One phenylalanine stood out on the target, coronafacic acid synthetase from Pseudomonadota. In the starting model, side chains from all three helices of a 94-residue minibinder gathered around its ring. None of the binders described here was made or assayed, so every structure and every effect on binding is a prediction.

The target sequence, possibly one domain of the enzyme: MNVRSTLCEDIRSHNKPSLFATPLAWATSDFVQTLIDEAGEIQPSETGMIVVSDDCSLDTVRELAATAVQGKLSPLRFAGASPSIVVGLPALQQGIRGPTLALTMSPEHAVAPVIALITYWLTHSGIDAAIVVAHHRHGVRSHLFKGLVVRSIDAELGQQVMQLCNAASDEPAFPDRNE

The starting binder: GREKEIIKRMMKMLKEFYDKIPDAKDIGELVELFDDFHEKFLKKFQELYEESEDPEELDKAFKELDEKFSEFFEKESDKYGDKIILLILYLLNR

Folding the sequences together gives this model.
Amino acid sequence: MNVRSTLCEDIRSHNKPSLFATPLAWATSDFVQTLIDEAGEIQPSETGMIVVSDDCSLDTVRELAATAVQGKLSPLRFAGASPSIVVGLPALQQGIRGPTLALTMSPEHAVAPVIALITYWLTHSGIDAAIVVAHHRHGVRSHLFKGLVVRSIDAELGQQVMQLCNAASDEPAFPDRNE
Amino acid sequence: GREKEIIKRMMKMLKEFYDKIPDAKDIGELVELFDDFHEKFLKKFQELYEESEDPEELDKAFKELDEKFSEFFEKESDKYGDKIILLILYLLNR
């Protein structure tokens, strides 16, 4: 599978009613769905997921901080403030039951840790596929999602992960609503 | 039905988490408490989401529950306030 890239100009359009989860987690879930649709057969109990994002749940935490100085707190929004929600919610929504990890860093710094994690999972953890998503901020309000499904450790893995972690958008790819 | 039971469990999980906050000795214990709570709560949230046939009615139910808990938290804020702020600051600086 080649690295898939999707530019999202409005992540709130992916949001679902909850008060719990950041729109970024929902947008990540929708992007993961497109990866799974392209990849074909996935064994949920033998598939892991990595999400790399410098943001994660930071929008939720900033909202909580702003309201906390006014003496107010949303308990449900606070329950969703963990950075891990950007991988945990997508995994649950998509039925992925293997290991999950959110890397709270800019994707430009994530090449080595992503390769190390994929290699460890595919050789030592009894999984046969790793879904990897890199979330990049793109311009002022846009979000660039790049993703890959890795089934084997081969000669192309390094280049694919470098492409995944690169913020450059080679093509404007908007979701086709006709699918 | 099943939705009502899941919501009741989620409310219990929220209350149990908040009741434990004053007992945490430092930020490390507080973070461990929060991480455990978040993981279990997210799984229950997903169960509820899968059982719900109408996401918009579910959203209204969550908004009402969130408002009721916010009122409870305000009344009890001196029990948890400082430690909640500590945890928010920790999350901001990750």

That phenylalanine was the target's Phe78, part of a helical stretch running from Pro75 to Ala81. A script chose the swaps, and each trial was built on and compared with the incumbent, the best design up to that point.

## Trial 1: Phe34 and Ser70

The binder received tryptophan in place of Phe34 and tyrosine in place of Ser70. Phe34, on its second helix, had rested against the target's Phe78, Ala81 and Ser82, while Ser70, on the third, hydrogen-bonded to the backbone of target Leu73.

The variant was a poorer predicted binder. Tryptophan added target Pro83 to the old contacts, and tyrosine spread along target Lys72 to Pro75 but lost the hydrogen bond. Either larger ring may have been an awkward fit.

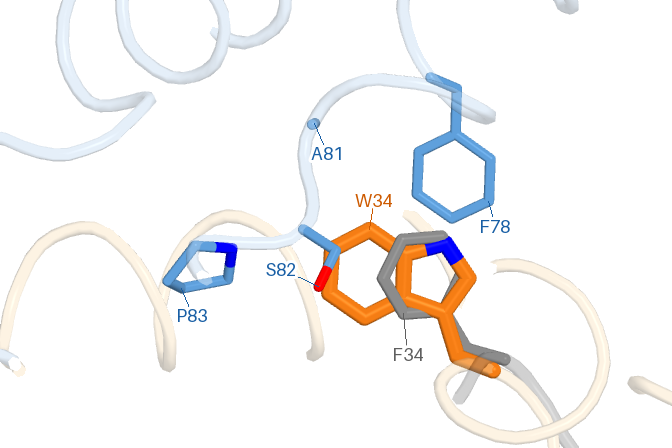
Tryptophan (orange) in place of binder Phe34 (gray), with target Phe78, Ala81, Ser82 and Pro83 (blue). Dashes in these pictures mark polar contacts in a single prediction; the text goes by what most predictions agree on, which may be fewer bonds.

## Trial 2: Tyr49 and Lys63

Glutamate went in place of both Tyr49 and Lys63 of the binder. The tyrosine, late in the second helix, had touched the target's Lys16, Trp26 and Gln93, and the lysine lay against target Leu19.

This design was predicted to bind worse. Glu49 hydrogen-bonded to target Gln93 but left Trp26, and Glu63 only grazed Leu19. A carboxylate is probably a poor substitute for a ring beside tryptophan, though both swaps removed packing.

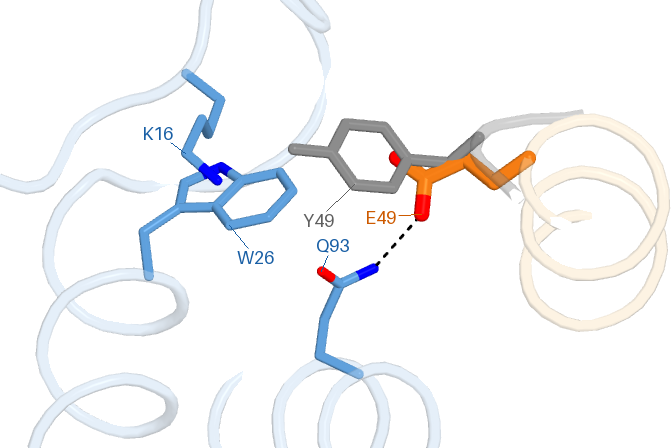
Glutamate in place of binder Tyr49, with target Lys16, Trp26 and Gln93.

## Trial 3: Asp35

The only swap was glutamate in place of the binder's Asp35, a second-helix residue with no lasting hold on the target.

It outperformed the starting design in silico and became the incumbent. Glu35 formed a hydrogen bond to target Ser82. The charge was unchanged, so the likely benefit was reach, with one extra methylene bringing the carboxylate within range.

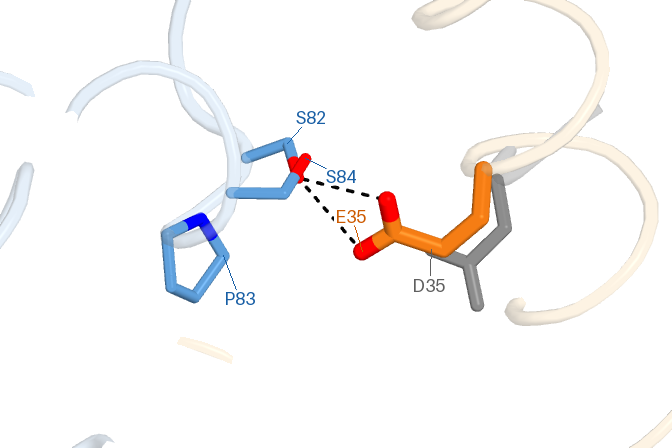
Glutamate in place of binder Asp35, with target Ser82, Pro83 and Ser84.

## Trial 4: Phe41, Asp59 and Arg94

This binder had methionine in place of Phe41, glutamine in place of Asp59 and serine in place of Arg94. Phe41, midway along the second helix, had contacted the target's Phe20, Leu76 and Ala79. Asp59 touched target Pro17, and the terminal Arg94 met Pro83 and hydrogen-bonded to the backbone of Asp55.

The result was expected to be a weaker binder. On the target, Met41 retained only Ala79, Gln59 stayed by Pro17, and Ser94 lost the hydrogen bond. Thinner hydrophobic packing and the missing arginine were both plausible causes.

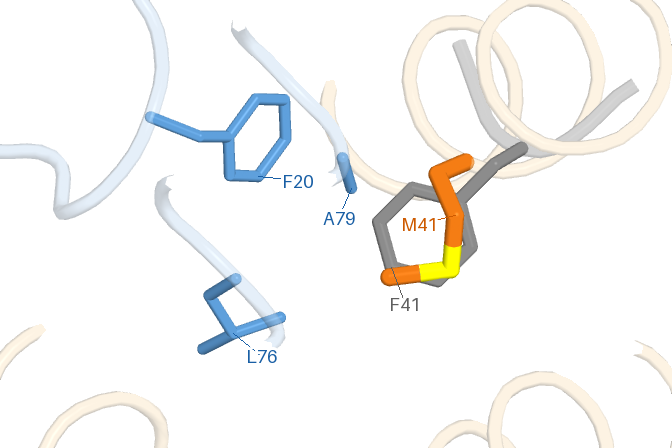
Methionine in place of binder Phe41, with target Phe20, Leu76 and Ala79.

## Trial 5: Phe69

Next came methionine in place of Phe69, which leaned from the binder's third helix onto target Pro75.

Predicted binding was about the same, and the incumbent stayed. Methionine also lay against the proline, which the binder's Ser70 now touched and its Tyr18 no longer did. Apparently this spot did not need an aromatic ring.

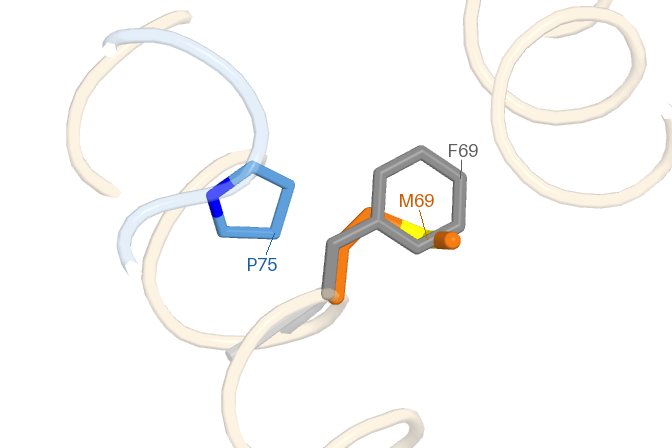
Methionine in place of binder Phe69, with target Pro75.

## Trial 6: Leu14, Phe41 and Tyr49

The binder took arginine in place of Leu14, lysine in place of Phe41 and asparagine in place of Tyr49. On the target, the first-helix leucine had touched Pro75, the phenylalanine Phe20, Leu76 and Ala79, and the tyrosine Trp26 and Gln93.

The variant was a far poorer predicted binder. It could not be placed reliably on the target, so its contacts were unknown. Burying charge against nonpolar surface is costly, which may explain the result, but no swap could be singled out.

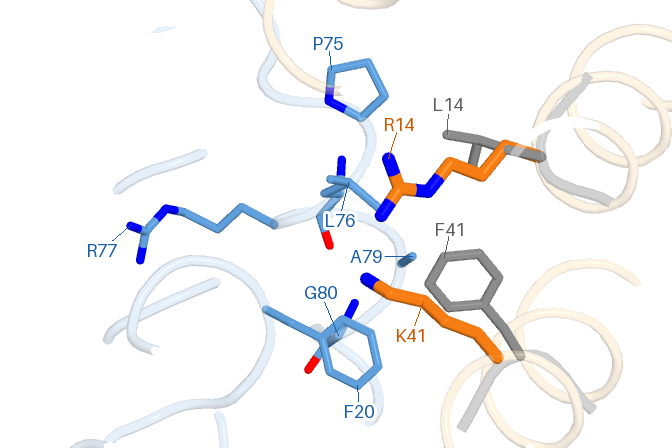
Lysine in place of binder Phe41 and arginine in place of Leu14, overlaid on the earlier pose, with target Phe20, Pro75, Leu76 and Ala79.

## Trial 7: Lys60, Phe69 and Gly81

The binder's third helix received arginine in place of Lys60, methionine in place of Phe69 and methionine in place of Gly81. Of the old residues, only Phe69 had consistently touched the target, at Pro75.

The combination was predicted to bind better, and all three swaps were carried forward. Met81 reached target Gly71, Met69 stayed on Pro75, and Arg60 made no regular contact. Binder Tyr18 also gained target Phe78. Since Met69 alone had been neutral, Met81 was a plausible contributor, adding surface and favoring a helix more than glycine does, but it was not tested separately.

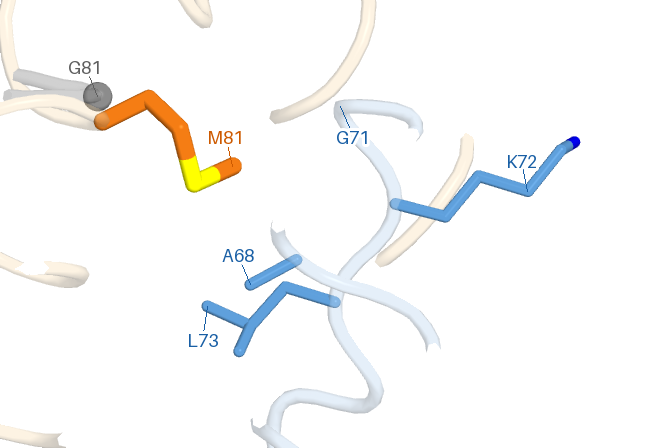
Methionine in place of binder Gly81, with target Ala68, Gly71, Lys72 and Leu73.

## Trial 8: Phe34, Leu42 and Glu74

Here the binder carried alanine in place of Phe34, phenylalanine in place of Leu42 and phenylalanine in place of Glu74. Phe34 had covered the target's Phe78, Ala81 and Ser82. Leu42 nestled among target Phe20, Gly88, Leu89 and Leu92, while Glu74 brushed Gly71 and Lys72.

This design underperformed by a wide margin in silico. Ala34 fell out of contact, Phe42 traded the target's Leu89 and Leu92 for Ile85, and Phe74 touched target Gly71. The binder's Glu35 lost its hydrogen bond too. A gap at position 34 and crowding at 42 could each have hurt.

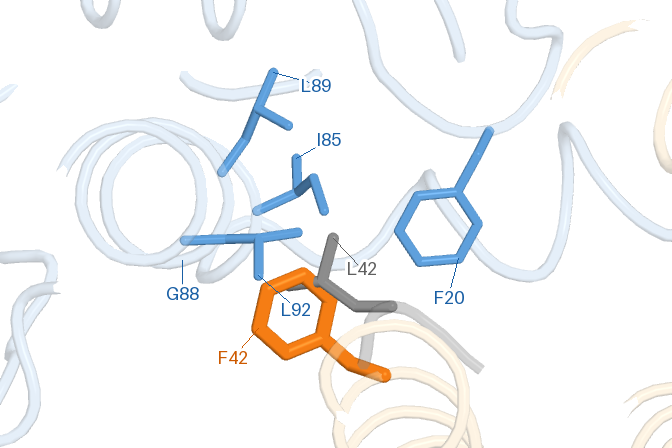
Phenylalanine in place of binder Leu42, with target Phe20, Ile85, Gly88, Leu89 and Leu92.

## Trial 9: Leu14, His38 and Leu65

The binder's swaps were glutamate in place of Leu14, valine in place of His38 and valine in place of Leu65. The leucines had touched target Pro75 and Leu76, respectively. His38, on the second helix, hydrogen-bonded to the backbone of target Ala79 and lay against Gly80, Ser82 and Ile85.

A much weaker binder was expected from this set. Val38 kept only target Ser82, Val65 lost touch with the target, and Glu14 set a charge against Pro75. Valine's side chain cannot hydrogen-bond, so that loss may have compounded the reduced packing.

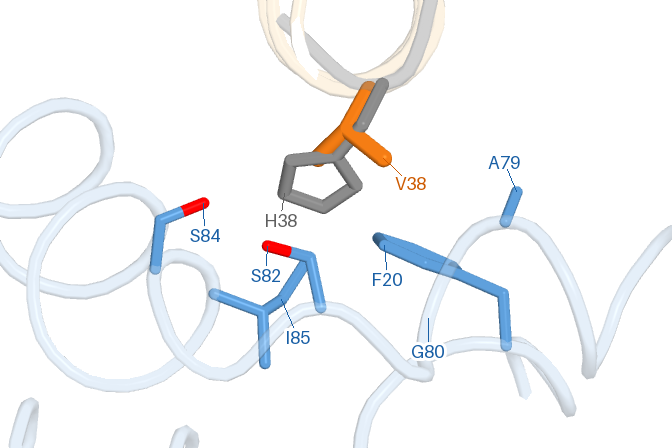
Valine in place of binder His38, with target Ala79, Gly80, Ser82 and Ile85.

## Trial 10: Leu42

Phenylalanine in place of the binder's Leu42 was now tried alone, where leucine had met the target's Phe20, Gly88, Leu89 and Leu92.

The single swap was predicted to bind far worse. The ring again gave up target Leu89 and Leu92 for Ile85, and the binder's neighboring Phe45 lost target Ser18 and Trp26. The pocket seemed shaped for leucine, with a larger, rigid side chain disturbing the packing around it.

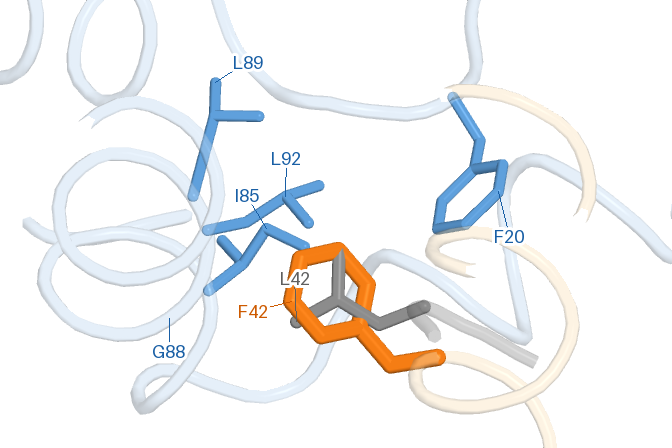
Phenylalanine in place of binder Leu42, with target Phe20, Ile85, Gly88, Leu89 and Leu92.

## Trial 11: Val31 and Ser70

This trial put leucine in place of Val31 and alanine in place of Ser70 on the binder. Val31 had no regular partner on the target, while Ser70 touched Pro75 and hydrogen-bonded to the backbone of Leu73.

The pair made a better predicted binder, and both swaps joined the incumbent. Leu31 remained out of contact, and Ala70 kept target Pro75 without the hydrogen bond. The contacts did not explain the gain, though both new residues favor helices more than the old ones.

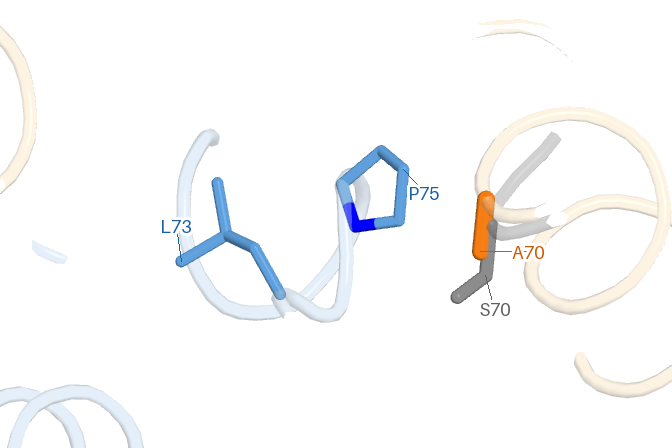
Alanine in place of binder Ser70, with target Leu73 and Pro75.

## Trial 12: His38 and Ile88

The binder was given isoleucine in place of His38 and tyrosine in place of Ile88. The histidine had bonded to the backbone of target Ala79 and touched Ser82 and Ile85. Ile88, late in the third helix, rested on target Leu64 and Ala65.

In silico, the variant underperformed heavily. Ile38 touched the target's Phe20, Ala79 and Ser82, and Tyr88 extended its reach to Val61 and Phe78. As with valine at position 38, the backbone hydrogen bond vanished, a possible common cause, although the tyrosine may also have been too bulky.

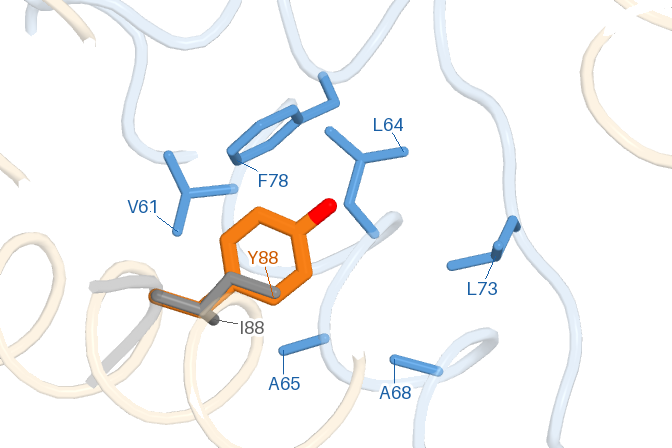
Tyrosine in place of binder Ile88, with target Val61, Leu64, Ala65 and Phe78.

## Trial 13: Phe45 and Gln46

On the binder's second helix, leucine went in place of Phe45 and lysine in place of Gln46. Phe45 had contacted the target's Phe20, Trp26 and Leu89. Gln46 lay against target Leu92 and Gln93, hydrogen-bonding to the latter.

This was a much poorer predicted binder. Leu45 touched only target Leu92, while Lys46 lost the hydrogen bond and sat near target Arg97. Lost aromatic packing and repulsion between positive charges probably both mattered.

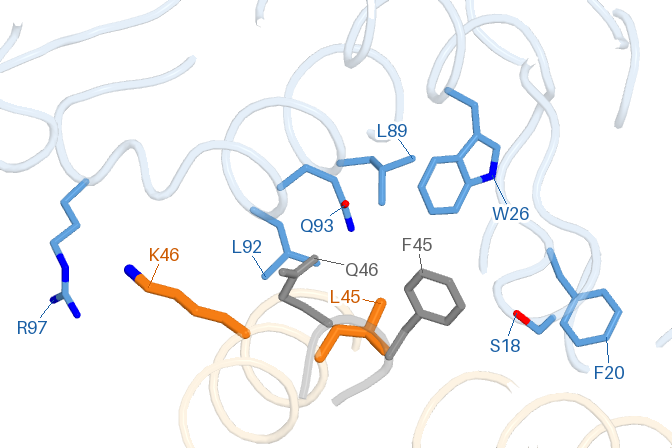
Leucine in place of binder Phe45 and lysine in place of Gln46, with target Phe20, Trp26, Leu89, Leu92, Gln93 and Arg97.

## Trial 14: Lys40 and Tyr49

Glutamate was put in place of the binder's Lys40 and Tyr49. The lysine had no settled contact with the target, and the tyrosine lay against Trp26 and Gln93.

The design was expected to be a far weaker binder. Glu40 stayed clear of the target, and Glu49 again exchanged the ring's packing for a hydrogen bond to target Gln93. That made position 49 the likelier cause, though the charge reversal at 40 could have contributed.

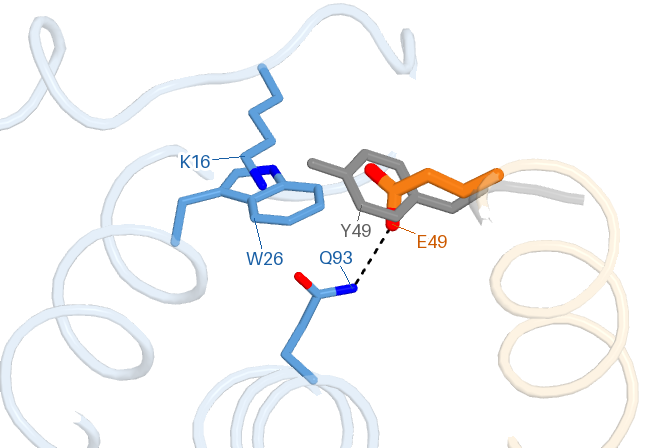
Glutamate in place of binder Tyr49, with target Lys16, Trp26 and Gln93.

## Trial 15: Phe34, Gln46 and Tyr49

This binder had histidine in place of Phe34, histidine in place of Gln46 and glutamate in place of Tyr49. On the target, the old residues had met the Phe78 patch, Leu92 and Gln93, and Trp26 and Gln93, respectively.

It was predicted to bind much worse. Each new residue made a hydrogen bond to the target: His34 to the backbone of Phe78, His46 to the backbone of Leu92, and Glu49 to Gln93. These apparently could not repay the loss of nonpolar surface.

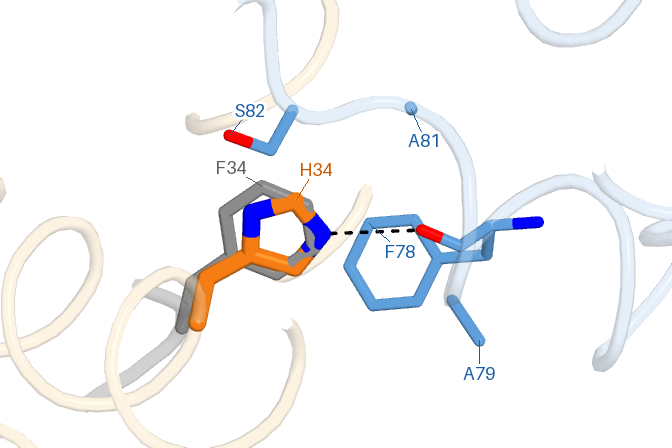
Histidine in place of binder Phe34, with target Phe78, Ala79, Ala81 and Ser82.

## Trial 16: Gln46

Histidine in place of the binder's Gln46 was then tried by itself. Glutamine had touched target Leu92 and hydrogen-bonded to Gln93.

The variant roughly matched the incumbent in silico and was not kept. His46 preserved those contacts and added a bond to the backbone of target Leu92. This suggested that the previous trial's loss came mainly from positions 34 and 49.

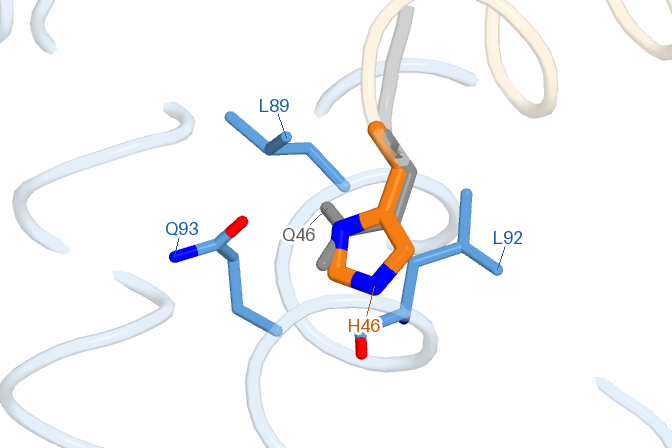
Histidine in place of binder Gln46, with target Leu89, Leu92 and Gln93.

## Trial 17: Phe34, Leu65 and Leu87

The binder received tyrosine in place of Phe34, tyrosine in place of Leu65 and valine in place of Leu87. Phe34 had covered the target's Phe78, Ala81 and Ser82, while the leucines touched Leu76 and Phe78, respectively.

The outcome was a poorer predicted binder. Tyr34 hydrogen-bonded to the target backbone at Phe78, Ala81 and Ser82, Val87 kept Phe78, and Tyr65 left the interface. The binder's Tyr18 and Met69 also lost target Phe78 and Pro75, so looser packing may have outweighed the new bonds.

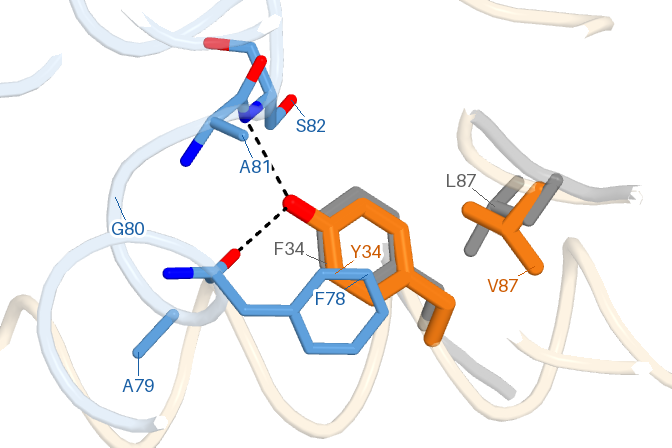
Tyrosine in place of binder Phe34 and valine in place of Leu87, with target Phe78, Ala81 and Ser82.

## What this target wants

The best design came from trial 11 and carried Leu31, Glu35, Arg60, Met69, Ala70 and Met81. It was predicted to bind far better than the start, with a confidently modelled interface.

Its sequence: GREKEIIKRMMKMLKEFYDKIPDAKDIGELLELFEDFHEKFLKKFQELYEESEDPEELDRAFKELDEKMAEFFEKESDKYMDKIILLILYLLNR

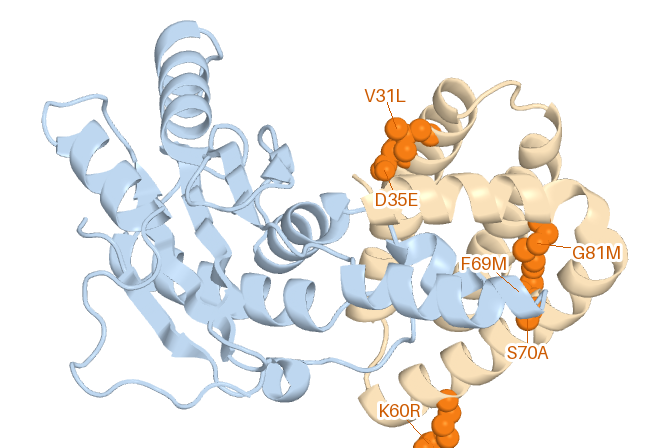
The final complex, with the target in pale blue, the binder in pale orange and the side chains changed from the start as orange spheres.

The predictions favored a largely hydrophobic face centered on the binder's second helix. Phe34 covered target Phe78, Phe41 and Phe45 flanked target Phe20, Leu42 fitted against target Gly88, Leu89 and Leu92, and Tyr49 met target Trp26. The binder's Leu14, Leu65, Leu87 and Ile88 extended that nonpolar surface. The evidence was firmest for leucine at 42, since the others were changed only alongside further swaps.

The favored polar residues on the binder were a glutamate at 35 long enough to reach target Ser82, a histidine at 38 bonded to the backbone of target Ala79, and glutamine or histidine at 46 facing target Gln93. Binder Asp66 bonded to target Ser74 and the Leu76 backbone but was never varied. Beside target Pro75, methionine served as well as phenylalanine at 69, and alanine suited 70.

The predictions argued against phenylalanine at binder position 42 and, less directly, against charge on the hydrophobic patches, lysine near target Arg97, and trading aromatic packing for hydrogen bonds. Extra contacts did not by themselves make a better predicted binder, and the swaps that were kept left the central packing intact.